# Editing a minibinder against a MoaE family protein

The target was a MoaE family protein.

Target sequence: MGTETSFEVVNAVLSAEPISVDQAIAAVESDTAGAVVSFSGVVRNHDGGKAVERLSYSAHPTAHQVMADVVARLAAEQTAAVDSAAPGGGSAQPVRIWAAHRIGMLEIGDPALVCAVAAAHRGQAFAVCSELVDRIKEQVPIWKEQFFTDGTVEWVGAGS

Starting minibinder: MRVRVDNDEIEIDVDPKKYGLDSSRFMPDAKIKLIDEVRRRGYRLVDFYGKMEPRGNRNVISVVGRLRSDDGSDEKEFSFTAILQ

Here is the predicted structure of the unmutated complex.
């Protein structure tokens, strides 16, 4: 069980508290990582036709577990790919992953999804971060609620 | 409540009449019940778009979205409409 892995999931959660890119970067930095890549999905006021009064993110009760599973599965796949590319011994340097999606009420400009990946080289850091973001947005059952000043409400979620 | 799924209908255990005008309480409940029901049938919710428009003393809700089978081989569309008052 206590096997050495090339990937470490530092964090994969839904957070009712504010999240930040600085927090994520600090959590994944290490002596052996030459590259850190981060993503911040920020809440925006969209099309200029309607003013947004309130924003929130809601999640299915299973979303926390789905988030953890998505990230763990990505880490397992990336480990297998590294082993195939470097037979006879992969890198001893772990890839560190931090991900969080905000839930509850938030304001325009607040980060909704933050991911960070630290790796030995930038190519891997970019590739893993991009795939991480895509899978979270596609698979984690979270939806955005937008409350407009004209009294209408829109809900968008699960995939994009 | 009835939800259209392609050419069929399914029923989810939520009653719009119990919510008055409160769409913010209704929508999470309905979505949770929908996710649970389609999961029992071997499907996952792929996307979900809902809209509520106030109409006099009522709130009119419409929802559309897509489902995908657990093995990825099949995809269905769903929709429903609800009146809150």
């Amino acid at each position: 069980m206590g096997t050495e892995t090339s990937f470490e999931v530092v964090n994969a959660v839904l957070s009712a508290e504010p999240i930040s890119v600085d927090q994520a970067i600090a959590a994944v930095e290490s002596d052996t990582a030459g590259a850190v890549v981060s993503f911040s999905g920020v809440v925006r006021n969209h099309d200029g036709g309607k003013a947004v009064e309130r924003l929130s993110y809601s999640a299915h009760p299973t979303a926390h577990q789905v988030m953890a599973d998505v990230v763990a599965r990505l880490a397992a796949e990336q480990t297998a790919a590294v082993d195939s590319a470097a037979p006879g011994g992969g890198s001893a340097q772990p890839v560190r992953i931090w991900a969080a999606h905000r839930i509850g009420m938030l304001e325009i400009g607040d980060p909704a999804l933050v991911c960070a990946v630290a790796a030995a080289h930038r190519g891997q850091a970019f590739a893993v971060c991009s795939e991480l973001v895509d899978r979270i947005k596609e698979q984690v059952p979270i939806w955005k609620e937008q409350f407009f000043t004209d009294g209408t409400v829109e809900w968008v979620g699960a995939g994009s | 409540m009835r939800v259209r799924v392609d050419n069929d209908e399914i029923e989810i255990d939520v009653d719009p009449k119990k919510y008055g005008l409160d769409s913010s309480r209704f929508m999470p409940d309905a979505k949770i019940k929908l996710i649970d029901e389609v999961r029992r049938r071997g499907y996952r919710l792929v996307d979900f778009y809902g809209k509520m428009e106030p109409r006099g003393n009522r709130n009119v809700i419409s929802v559309v979205g897509r489902l995908r089978s657990d093995d990825g081989s099949d995809e269905k569309e769903f929709s429903f409409t609800a009146i809150l008052q």

Every structure here, and every gain, loss or tie, was estimated by computation rather than measured.

## The binder's third strand and first helix

The first variant put tyrosine in place of Pro54, on the binder's third strand, and it scored below the starting design. The proline had rested against the target's Gly151 and Thr152. With tyrosine there, the binder could not be placed on the target reliably, so there were no new contacts to interpret. A compact, rigid ring may have suited this spot better than a long aromatic side chain. The starting sequence remained the working design.

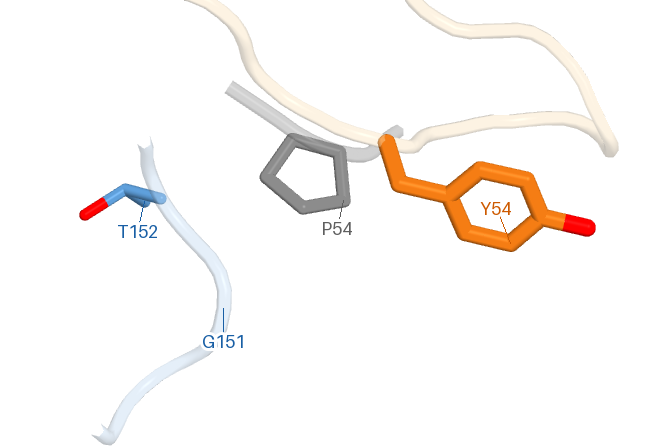
Tyrosine in place of Pro54 beside the target's Gly151 and Thr152, with the old side chain gray, the new one orange and target residues blue. The close-ups each come from a single predicted structure, whose polar contacts are dashed; a bond that most other predictions lack is treated as absent in the text.

The next variant combined tyrosine in place of Ile35, on the first helix, with lysine in place of Leu45, on the third strand. Predicted binding was stronger. The isoleucine had packed against the target's His60, and the tyrosine kept that contact while also reaching Pro141. The leucine had leaned on the target's Ala158, whereas the lysine only grazed Glu138, Trp143, Gly157 and Ala158.

Elsewhere, the binder's Lys31 formed a salt bridge with the target's Glu145, and contact with the target's Val156 passed from binder Tyr49 to Phe48. The binder's Asp47 lost its backbone hydrogen bond to the target's Ala158. Broader packing by the ring and a positive charge near a glutamate were both plausible benefits, but this variant could not separate them. Both edits entered the working design.

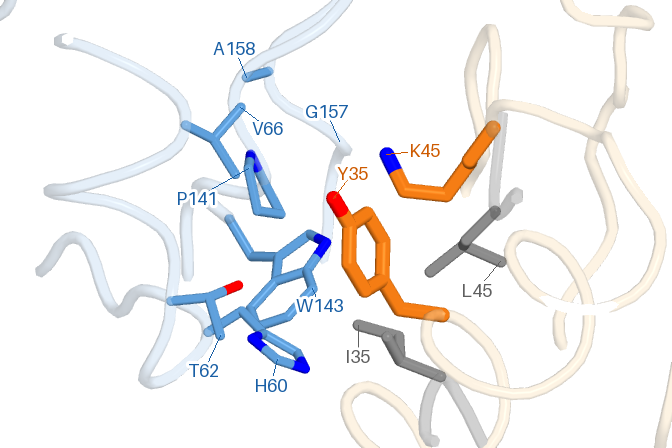
Tyrosine in place of Ile35 and lysine in place of Leu45, with target residues including His60, Pro141, Trp143 and Ala158.

## Around the target's His60 and Trp155

With serine in place of Asp36, on the first helix, the design was inferior by the score. The aspartate had hydrogen-bonded to the target's His60, which the serine hardly reached. Serine can form hydrogen bonds too, but it is shorter and uncharged, so it was probably a poor substitute for a carboxylate beside the histidine ring.

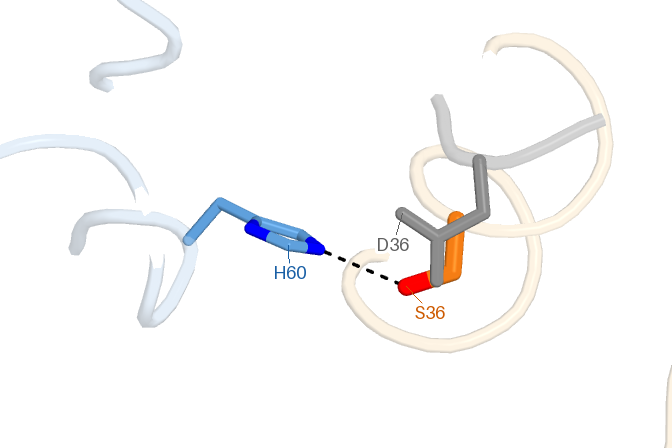
Serine in place of Asp36, shown with the target's His60.

Lysine in place of Asp36 also scored below the working design. It made no lasting contact with the target. The salt bridge from binder Lys31 to target Glu145 disappeared as well, along with the packing of binder Tyr35 on target Pro141 and binder Phe48 on target Val156. Since both a short neutral residue and a long positive one gave up the His60 hydrogen bond, that bond seemed the likeliest reason aspartate did better. Asp36 stayed.

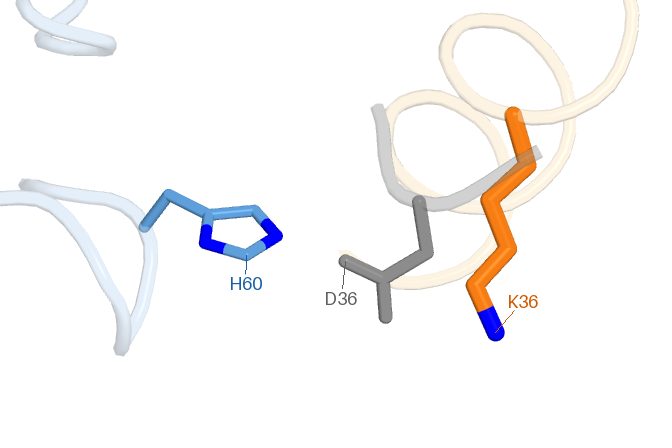
Lysine in place of Asp36, shown with the target's His60.

Two third-strand edits came next, glutamate in place of Gly50 and aspartate in place of Glu53, and predicted binding was weaker. Gly50 had made a backbone hydrogen bond with the target's Trp155, and Glu53 had packed against its Thr152. Neither replacement held a contact, and the binder shifted on the target. Its Tyr35 picked up the target's Trp143, but its Phe48 lost both the packing on Trp155 and Val156 and the backbone bond to Gly157.

Backbone bonds like these join two strands edge to edge. Adding a side chain where glycine had none may have disturbed that pairing, although the shorter acid at position 53 could have contributed. Neither edit was kept.

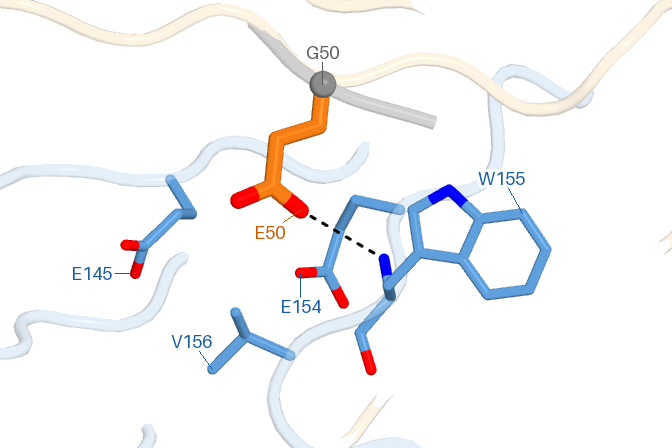
Glutamate in place of Gly50, with the old binder laid onto the new pose and the target's Glu145, Glu154, Trp155 and Val156 drawn.

Leucine in place of Ile32, back on the first helix, was inferior by the score. Both residues packed against the target's His60 and Pro61, and the only contact lost was a more distant one, between binder Phe48 and target Val156. The two isomers branch at different carbons, so a subtle difference in fit was possible, but the contacts offered no clear explanation. The working design kept isoleucine.

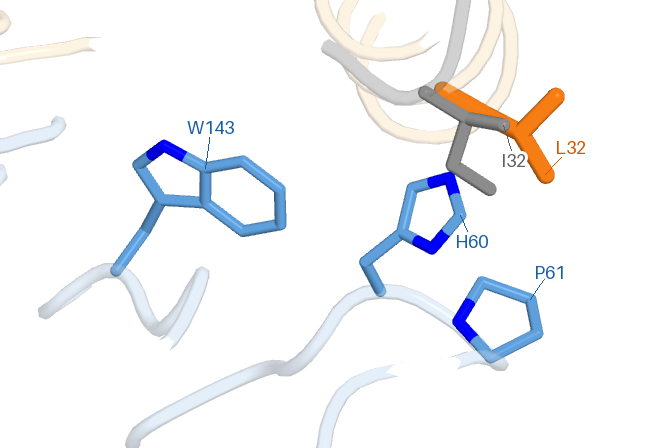
Leucine in place of Ile32, with the target's His60, Pro61 and Trp143.

Aspartate in place of Pro28, on the same helix, scored far above the working design. The proline had made no consistent contact, and the aspartate only brushed the target's Ser58, so most of the change lay elsewhere. The binder's Ser24 gained a hydrogen bond to the target's Glu145, its Tyr35 packed on Trp143, and its Ile61 packed on Trp155. The salt bridge from binder Lys31 to Glu145 was lost, as was the contact of binder Glu53 with target Thr152.

Proline lacks a backbone amide hydrogen and restricts the shape of a helix. Replacing it may have let the helix settle better against the target, though whether aspartate in particular was needed went untested. Asp28 joined the working design.

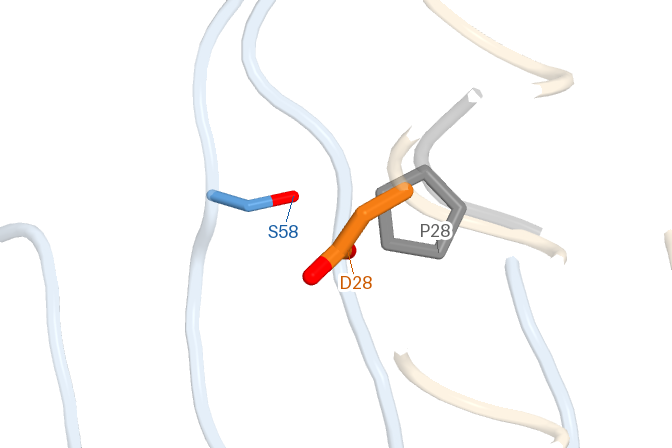
Aspartate in place of Pro28, shown with the target's Ser58.

## Along the target's strand, from Val153 to Val156

Phenylalanine in place of Tyr49, on the third strand, left predicted binding essentially unchanged. The tyrosine had both packed against the target's Glu154 and hydrogen-bonded to it, while phenylalanine kept only the packing. The hydroxyl apparently added little, perhaps because water can serve a surface glutamate just as well. Tyr49 was retained.

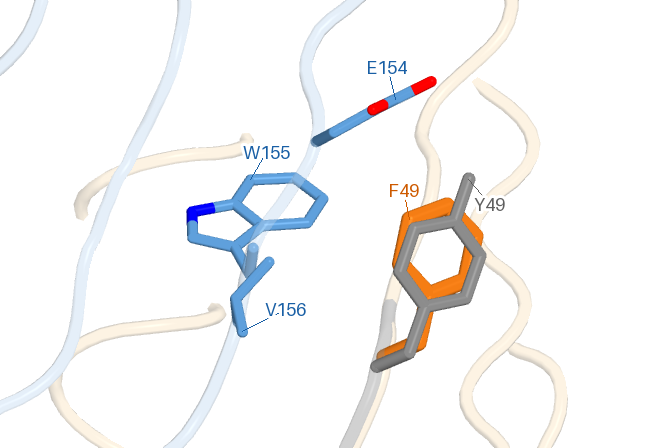
Phenylalanine in place of Tyr49, with the target's Glu154, Trp155 and Val156.

With tryptophan in place of Ile61, on the fourth strand, predicted binding was much weaker. The isoleucine had packed on the target's Trp155, and the larger ring touched both Trp155 and Val153. However, binder Ser23 came away from Trp155, binder Ser24 lost its bond to Glu145, and binder Ile32 left Trp143. The target's Glu145 instead lay against the binder's Met27, formed a salt bridge with its Lys31 and sat close to the like charge of its Asp28.

The extra bulk probably nudged the first helix out of position, at a cost that the new contacts could not repay. Ile61 stayed.

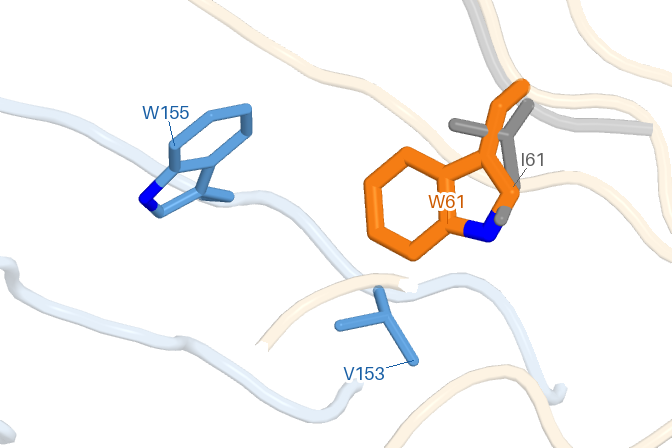
Tryptophan in place of Ile61, with the target's Val153 and Trp155.

## Near the target's Glu138, Trp143 and His60

Glutamate in place of Arg68, also on the fourth strand, scored about level with the working design. The arginine had only skimmed the target's Glu138, and the glutamate had no stable partner. That a charge reversal mattered so little suggested that the position lay outside the useful interface. The edit was not adopted.

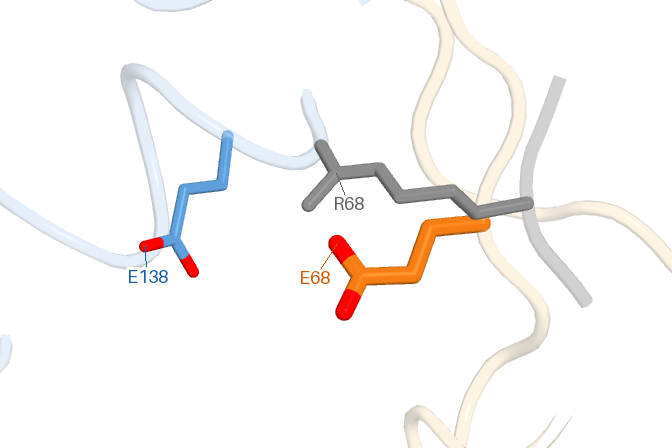
Glutamate in place of Arg68, shown with the target's Glu138.

A variant with glutamate in place of Lys31 and leucine in place of Asp36, both on the first helix, was inferior by the score. In the working design, Lys31 hydrogen-bonded to the target's Ser58 and packed on its Trp143. Glutamate kept only the packing, and the leucine traded the His60 hydrogen bond for a glancing touch. The binder's Ile32 and Tyr35 both lost Trp143, although its Arg44 gained a salt bridge with the target's Glu138.

The result agreed with the earlier replacements of Asp36, so it could not show how much Lys31 mattered alone. Both edits were dropped.

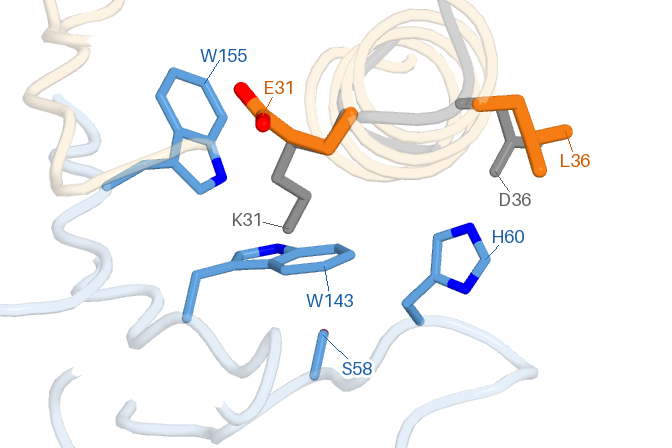
Glutamate in place of Lys31 and leucine in place of Asp36, with the target's Ser58, His60, Trp143 and Trp155.

Tryptophan in place of Arg68 made no real difference to predicted binding. The faint contact with the target's Glu138 went, and the ring found nothing to settle against. Positive, negative and aromatic side chains had now fared alike here, as would be expected of a peripheral position. Arg68 remained.

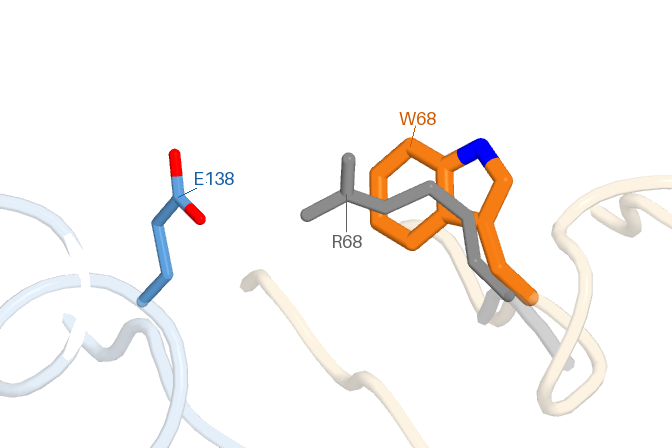
Tryptophan in place of Arg68, shown with the target's Glu138.

For valine in place of Tyr35, the outcome was roughly a tie by the score. Valine still packed on the target's His60 and Trp143 but no longer reached Pro141. Meanwhile, the binder's Arg39 formed hydrogen bonds to the target's Thr62 and the backbone of its Ser160. Either these made up for the smaller side chain or the Pro141 contact was worth little, which was further reason not to credit the earlier paired gain to tyrosine alone. The working design kept Tyr35.

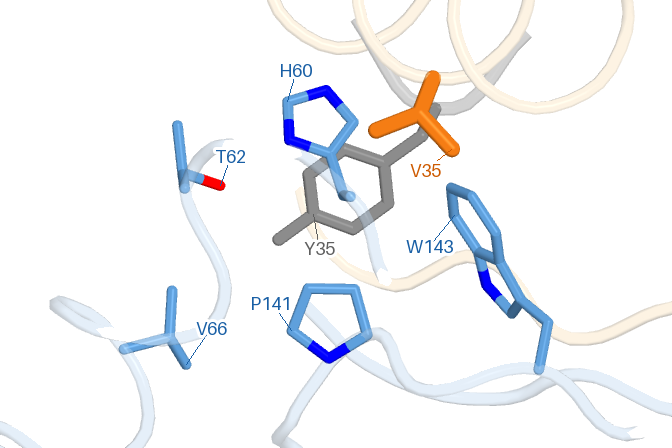
Valine in place of Tyr35, with the target's His60, Thr62, Val66, Pro141 and Trp143.

Tyrosine in place of Asp36, together with methionine in place of Arg44 on the third strand, scored far below the working design. The tyrosine made only marginal contact with the target's His60, without the aspartate's hydrogen bond, and binder Tyr35 lost its packing on target Trp143. Neither arginine nor methionine at position 44 engaged the target consistently. Position 36 was therefore the likelier cause, though an indirect effect of the methionine could not be excluded. Neither edit was carried forward.

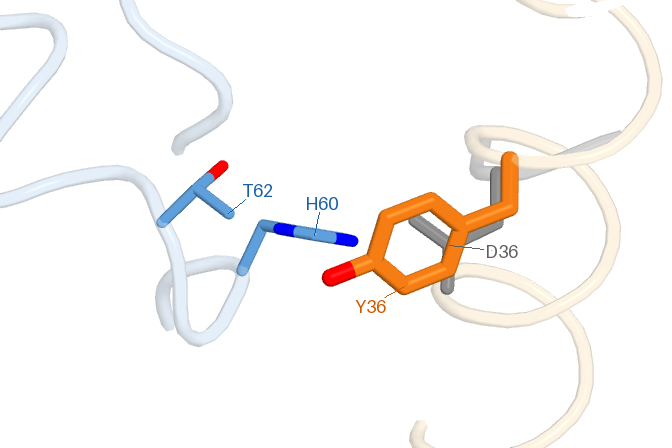
Tyrosine in place of Asp36, with the target's His60 and Thr62.

Alanine in place of Ile32, paired with glutamate in place of Arg44, gave weaker predicted binding. The isoleucine had packed against the target's His60, Pro61 and Trp143, while alanine scarcely reached His60 and Trp143. The glutamate just brushed the target's Gln139, where the arginine had had no regular partner. Lost hydrophobic packing was a reasonable explanation, but the charge reversal, which put an acid in the vicinity of the target's Glu138, may have played a part. The working design was left as it was.

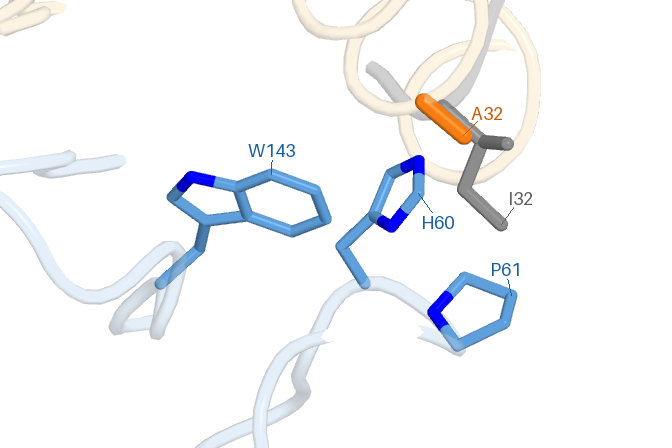
Alanine in place of Ile32, with the target's His60, Pro61 and Trp143.

## The assembled interface

The best design carried aspartate in place of Pro28, tyrosine in place of Ile35 and lysine in place of Leu45. It was far superior to the start by the score, and its interface was predicted with confidence. In this model, the binder's Lys45 packed against the target's Glu138 and formed a salt bridge with it.

Final sequence: MRVRVDNDEIEIDVDPKKYGLDSSRFMDDAKIKLYDEVRRRGYRKVDFYGKMEPRGNRNVISVVGRLRSDDGSDEKEFSFTAILQ

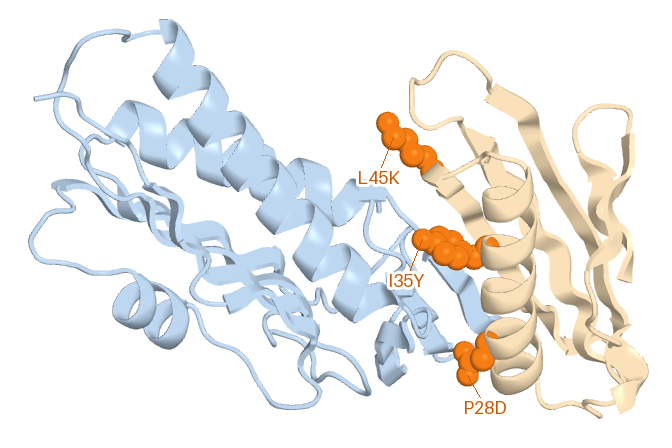
The whole final complex, with the target pale blue, the binder pale orange and the side chains that differ from the start as orange spheres.

## What the predictions favored against this target

The predictions favored a binder strand paired edge to edge with the target, through backbone bonds from Phe48, Gly50 and Met52 to the target's Gly157, Trp155 and Val153. They favored leaving glycine at binder position 50, though it was only changed as part of a pair, and proline over tyrosine at 54. The target's Trp155 was covered by the binder's Ser23, Met27, Phe48, Met52 and Ile61, with isoleucine much preferred to tryptophan at 61.

On the binder's helix, the models favored aspartate at 36 to hydrogen-bond with the target's His60, and isoleucine at 32 to pack against His60, Pro61 and Trp143. Aspartate was strongly preferred to proline at 28, and either tyrosine or valine served for packing at 35. The binder's Ser24, Lys31 and Lys45 supplied polar contacts to the target's Glu145, Ser58 and Glu138, respectively, although their separate contributions were not established.

Binder position 68 and the hydroxyl of Tyr49 appeared to matter little. The changes to avoid, by these predictions, were those that gave up the His60 hydrogen bond, altered the fit at position 32, disturbed the strand pairing or crowded the target's Trp155.